Researcher: A phenylalanine sits among charged residues on a helix near the end of our target, a phosphoribosyltransferase domain-containing protein from the Parcubacteria group. The site spans that helix and a stretch around an earlier loop.

The target is: MDKKLQQIALDFYKSKAIKFSKEGFKFNLHAEHPEAPLSPNYLNLRDVFRDPRIRKNIAKQIVPIVKKLRPDILVDLPQSISPITTTISDITKIPMISIRSEALKGIKKNHGVKQSINGAFKNRQKVLIIDDVVSSYAFTKIKAIKVLKENGLKVIPKIIVVVDREEGGKEKLKKLKFDLINILGFKDILNLYLLKKLITKQDYKKSLEYGKFAKDYVLKET

The 63-residue starting minibinder is: MRYKVSEITAEHTLGHLRQAIRSGDRRVIRHAGKFLRDALKDYPPGDPLAIRVREALREAAAA

Backbone model:
């Protein structure tokens, strides 16, 4: 992990984006698999992306990848990642669209409103999805792909995320022929935190075990 | 290709199944039982873990 990525991971810790608990946390995995152990940690990047310094540092990691992929439009998946996507749009001068939250949740209140998407686009434009985290299922990303295709857009078969939790979602996306490009891997973050003595050996070991449990439950389904 | 579940995950699921049988938690019995029945397909019949899983599945079916 280079020094710029290390600093981003350390900023996550300092901003309390990752939490550890003996009681554990429930996620979508546990709705599908109530037999699974609870997660020993919780990762939420929502507040971190609202800090301008941290946001710019993350955007700088993503901009070269975006330029290489040459999308016509960046796709925002509200709300967590939106400040990052906006910053990348400003730097690259690539316009953005946002999929409405209702469409990402599968709520079809529709409405005579034709669009599930805010922003200007034309049929067959190439779009790139950028999001905050992928965990076990990637439900939001899969739904986003469907919405974009239904609107006549060409979805670049790569998705950029800030953190891959390494819990099965990458493999789920690969089955749909999408490659995940992650800025940080969760194991590398945990390794750094252990090396810097920011977490205990117990929290480290339990977190690695949980990632393996989650992946096993998710990938056995398929 | 079948995805092979690790032994550590199968062991934890077996523990949860046995705990759910004792407590009468039918949702966990159903989900853990389904998971373990499928996972058994990747184990030899004489494997000690496979034997213990089959025993627990019989117990769950009788409850």

What are your answers based on?

Modeller: Every structure and every effect on binding here is computed, not measured. Each mutant is compared with the parent sequence, the best design up to that point. The starting design has no reliable placement on the target.

Researcher: What happens with I8L and E11K, in the binder's first helix?

Modeller: Predicted binding is stronger, and this mutant becomes the parent sequence. The binder now docks, with Leu8 against the target's Glu209 and Phe213, while its Lys11 makes no consistent contact. Leucine plausibly suits the aromatic ring, but the charge reversal could also matter, so neither substitution gets sole credit.

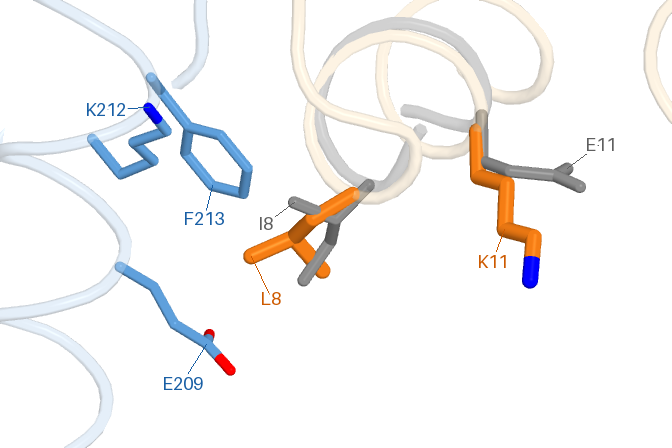
I8L and E11K near target Glu209, Lys212 and Phe213, with old side chains gray, new ones orange and target residues blue. Dashes in these pictures mark polar contacts in a single prediction; the text goes by what most predictions agree on, which may be fewer bonds.

Researcher: And H12E, further along that helix?

Modeller: It comes out far behind in the prediction. The binder's His12 rests on the target's Pro37 and Phe213, whereas the mutant has no dependable pose. A carboxylate is probably a poor replacement for a ring between two nonpolar side chains.

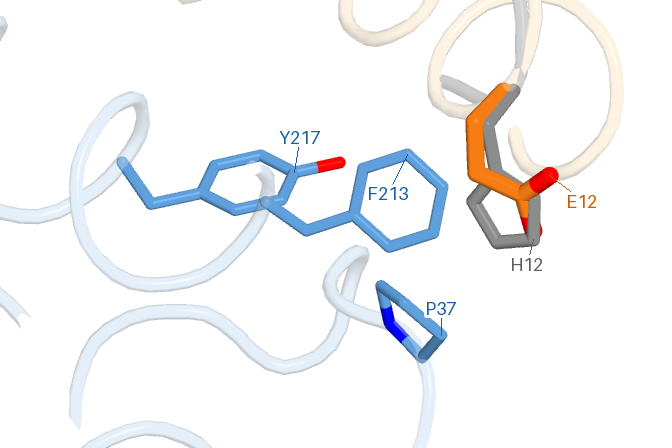
H12E overlaid on the parent pose, with target Pro37, Phe213 and Tyr217.

Researcher: How about H12N with F35Y, in the second helix?

Modeller: Predicted binding is much weaker, and the docking becomes uncertain. Asparagine removes the same histidine ring, while tyrosine adds a hydroxyl to the binder's Phe35, which lies against target Tyr217 and Lys220. Either could be responsible.

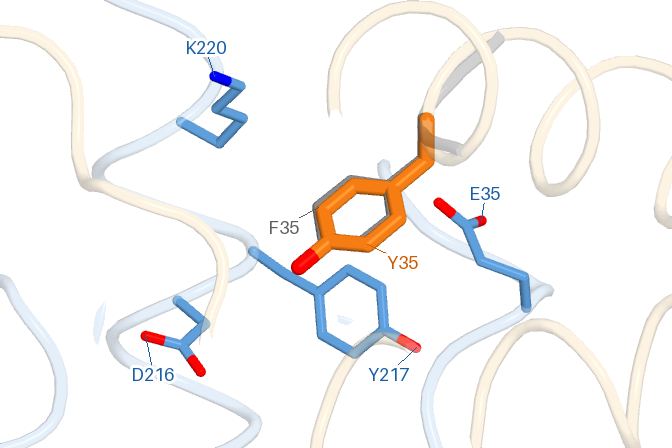
F35Y overlaid on the parent pose, with target Glu35, Asp216, Tyr217 and Lys220.

Researcher: What does Y3E do in the binder's N-terminal loop?

Modeller: The prediction puts it far behind, with no settled pose. The binder's Tyr3 hydrogen-bonds to target Asp216 and lies against that residue, Leu219 and Lys220. Glutamate lacks both the broad ring and the hydroxyl donor, and may repel the aspartate.

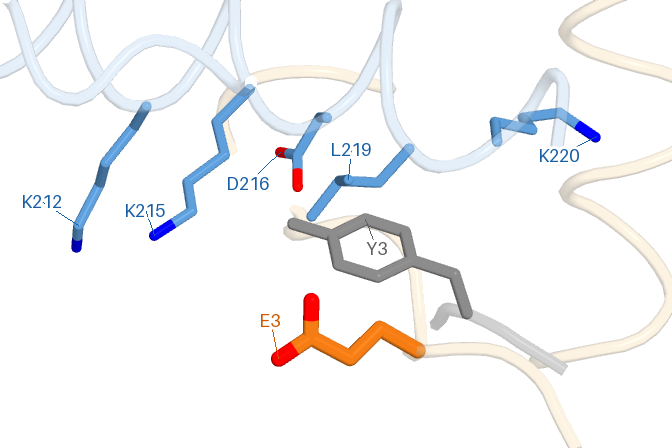
Y3E with target Lys212, Lys215, Asp216, Leu219 and Lys220.

Researcher: What about D38Q, in the second helix?

Modeller: Predicted binding is essentially unchanged, and the parent sequence stays. The binder's Asp38 packs against target Lys220 and forms a salt bridge with it, while glutamine only grazes it. The binder's Arg2 also no longer sits near that like-charged lysine, which may offset the loss.

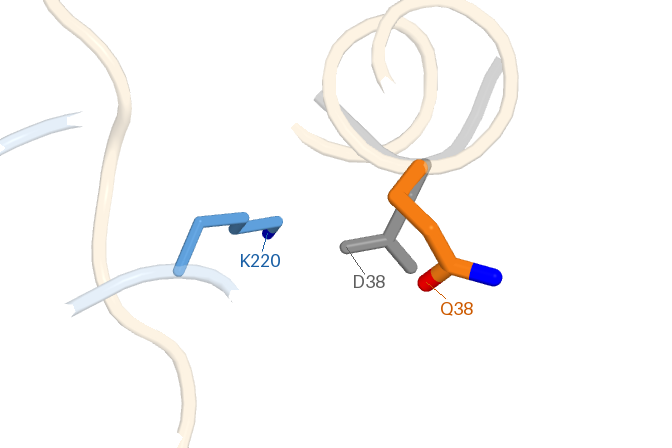
D38Q with target Lys220.

Researcher: Suppose the first helix takes T9L and H16K.

Modeller: That mutant falls far behind in the prediction and cannot be placed reliably. The binder's Thr9 nestles against target Phe213, Asp216 and Tyr217 and hydrogen-bonds to the aspartate, which leucine's side chain cannot do. The binder's His16 touches target Glu35 and hydrogen-bonds to its backbone. With both replaced, the effects cannot be separated.

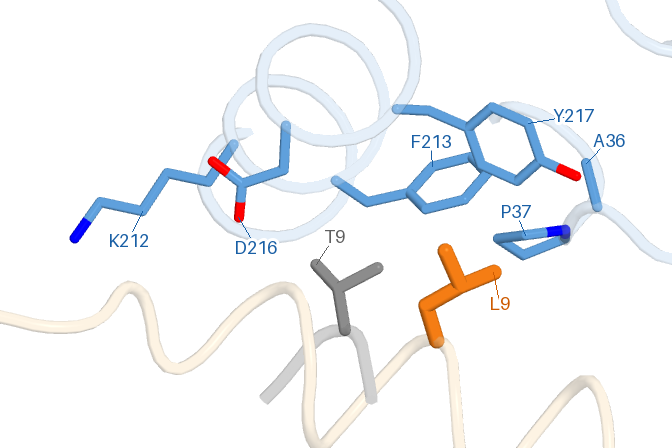
T9L with target Ala36, Pro37, Lys212, Phe213, Asp216 and Tyr217.

Researcher: How does V5P fare in the N-terminal loop?

Modeller: Predicted binding is far weaker. The binder's Val5 leans on target Asp216 and Lys220, but with proline no clear binding mode emerges. Proline restricts the backbone and removes its amide hydrogen, so it may distort the loop.

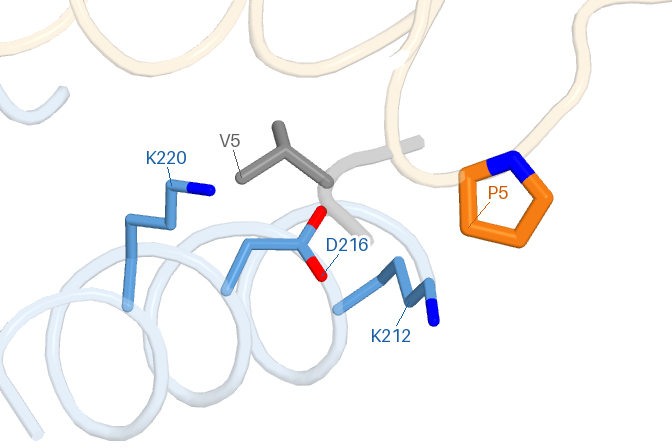
V5P overlaid on the parent pose, with target Lys212, Asp216 and Lys220.

Researcher: And H16Q by itself?

Modeller: It comes out well behind in the prediction, without a trustworthy pose. Glutamine can donate hydrogen bonds, but it may not reproduce the way the binder's histidine both covers target Glu35 and bonds to its backbone.

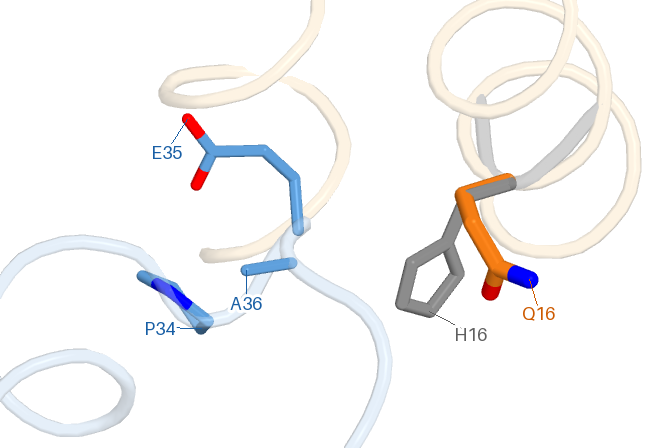
H16Q overlaid on the parent pose, with target Pro34, Glu35 and Ala36.

Researcher: What follows from R27L, in the second helix?

Modeller: Much weaker predicted binding, and a binder with no definite placement. Its Arg27 lies on target Pro34 and hydrogen-bonds to the backbone of target Ala31. Leucine could offer packing but has no side-chain donor or positive charge, which may explain the drop.

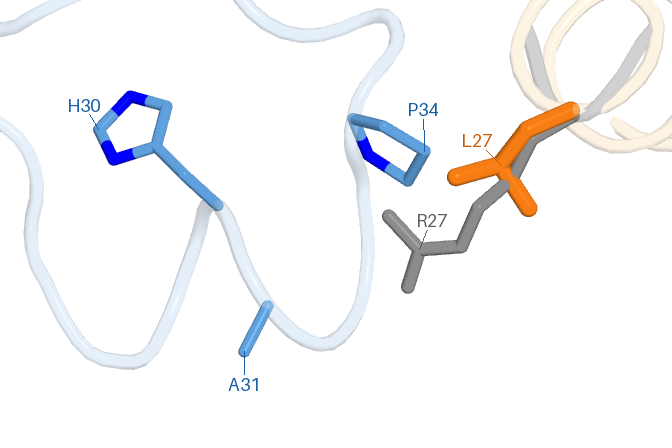
R27L overlaid on the parent pose, with target His30, Ala31 and Pro34.

Researcher: What does Y3A give?

Modeller: This mutant lands far behind in the prediction, again undocked with any certainty. Alanine cannot replace the tyrosine's hydrogen bond to target Asp216 or its spread over target Leu219 and Lys220. Since alanine is neutral, losing the tyrosine seems enough to explain the glutamate result too.

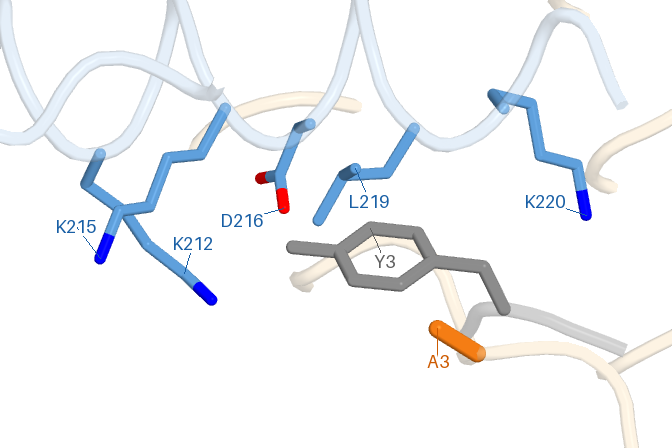
Y3A with target Lys212, Lys215, Asp216, Leu219 and Lys220.

Researcher: And V28I, in the second helix?

Modeller: It comes out ahead in the prediction and becomes the parent sequence. The binder's Val28 touches target Pro34 and Glu35, while isoleucine touches only the proline, and the binder's Thr13 also loses its packing against that glutamate. The extra carbon might fit the proline more snugly, but the contacts do not explain the gain.

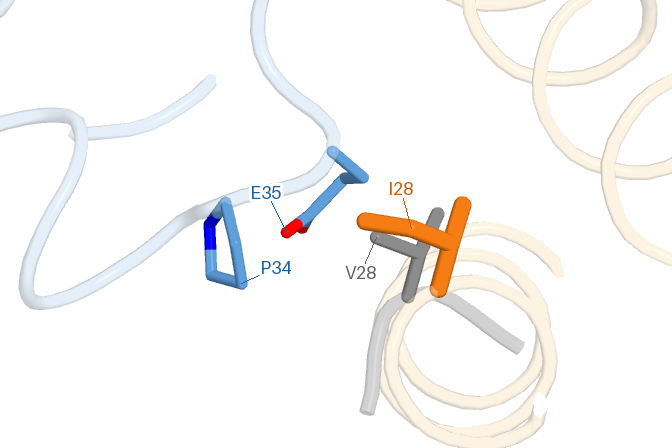
V28I with target Pro34 and Glu35.

Researcher: What about R2D, in the N-terminal loop, with L8N?

Modeller: Predicted binding is far weaker, and the pose is no longer secure. Replacing the binder's Arg2 removes a positive charge near target Lys220, which sounds helpful. However, asparagine is smaller and more polar than the binder's Leu8, which covers target Glu209 and Phe213. That is the likelier cause, though neither substitution is tested alone.

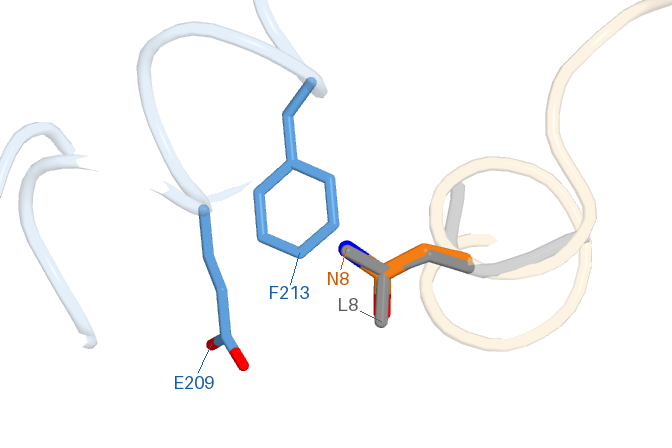
L8N overlaid on the parent pose, with target Glu209 and Phe213.

Researcher: How does T9S compare?

Modeller: It comes out behind in the prediction. Serine keeps the hydrogen bond to target Asp216 and the packing against that residue and Phe213, but loses touch with target Tyr217. Threonine's methyl group therefore appears to fill useful space.

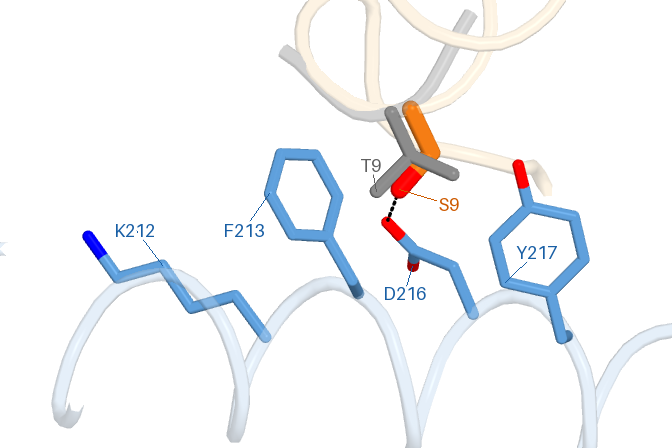
T9S with target Lys212, Phe213, Asp216 and Tyr217.

Researcher: What happens with H16R?

Modeller: Predicted binding is much stronger, making this the parent sequence. The histidine's only contact at this stage is a hydrogen bond to the backbone of target Glu35. Arginine bonds to the backbones of both target Pro34 and Glu35 and packs against the glutamate. In the binder, His12 also gains a bond to that glutamate's backbone, while His31 stops packing against it. Arginine's long reach and multiple donors probably suit the loop's carbonyls in a way glutamine cannot match.

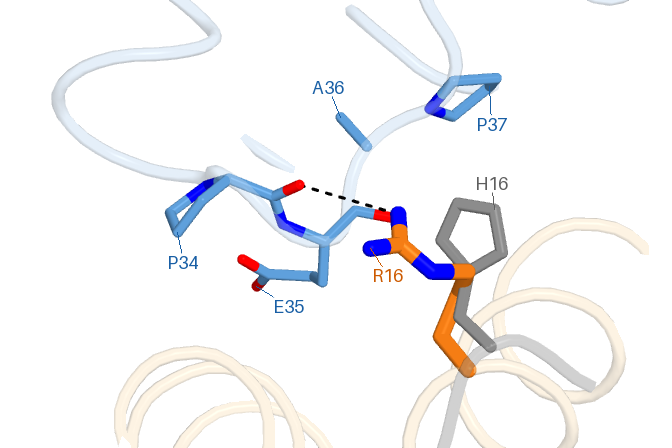
H16R with target Pro34, Glu35, Ala36 and Pro37.

Researcher: And K4E, in the N-terminal loop?

Modeller: Predicted binding is weaker. Lysine and glutamate each only brush target Asp216, so direct contacts say little. A negative charge near that aspartate may be unfavorable at longer range.

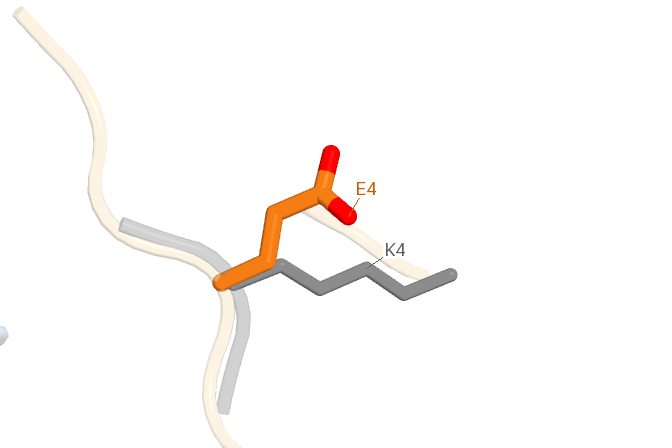
K4E, with no target residue close enough to be drawn.

Researcher: What does H12F do?

Modeller: It comes out about level in the prediction, so the parent sequence stays. Phenylalanine gives up the hydrogen bond to the backbone of target Glu35, but keeps the packing on target Pro37 and Phe213 and adds Ala36. Set beside the glutamate mutant, this suggests that a ring matters more here than the hydrogen bond.

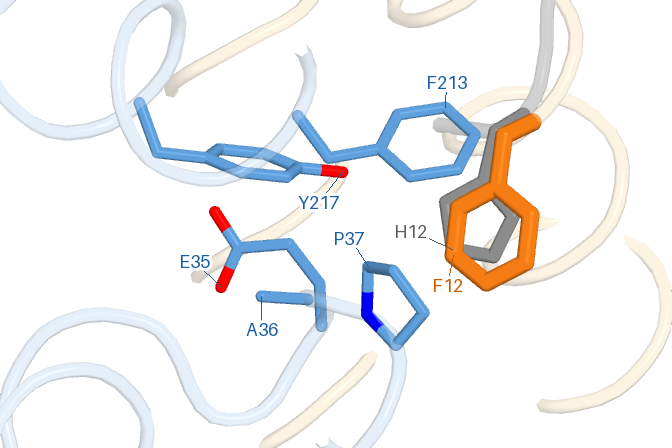
H12F with target Glu35, Ala36, Pro37, Phe213 and Tyr217.

Researcher: Which design is best overall?

Modeller: The one carrying I8L, E11K, V28I and H16R. It has a confidently modelled interface and far stronger predicted binding than the start.

Its sequence is: MRYKVSELTAKHTLGRLRQAIRSGDRRIIRHAGKFLRDALKDYPPGDPLAIRVREALREAAAA

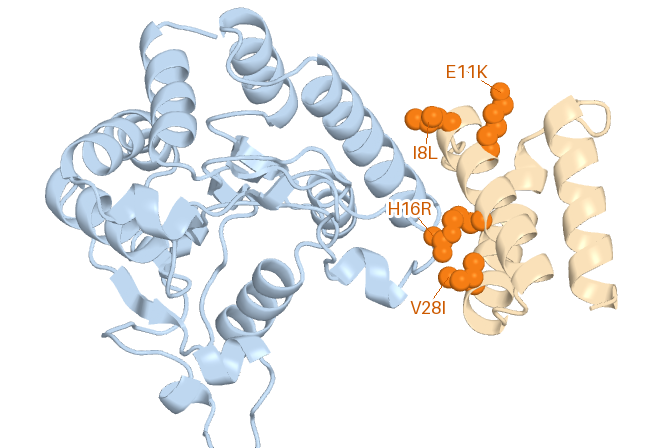
The whole final complex, with the target pale blue, the binder pale orange and side chains that differ from the start as orange spheres.

Researcher: So what does this target want from a binder?

Modeller: On the target's helix, the predictions favor nonpolar cover for Phe213 and hydrogen-bond donors for Asp216. The binder supplies the cover with Leu8 and a ring at position 12, either histidine or phenylalanine. Its Tyr3 and Thr9 combine hydrogen bonding with packing, supported by Val5 and Ser6. The binder's Phe35 lies across target Tyr217 and Lys220, though it is never changed alone. Its Asp38 and Asp42 pair with that lysine, but the salt bridge from position 38 appears dispensable.

At the target's loop, the predictions favor arginine at binder position 16 to reach the backbone of Pro34 and Glu35, with binder Arg27 and Ile28 against the proline.

They argue against glutamate at binder positions 3, 4 or 12, proline at 5, glutamine at 16, leucine at 27, and trimming Tyr3 to alanine or Thr9 to serine.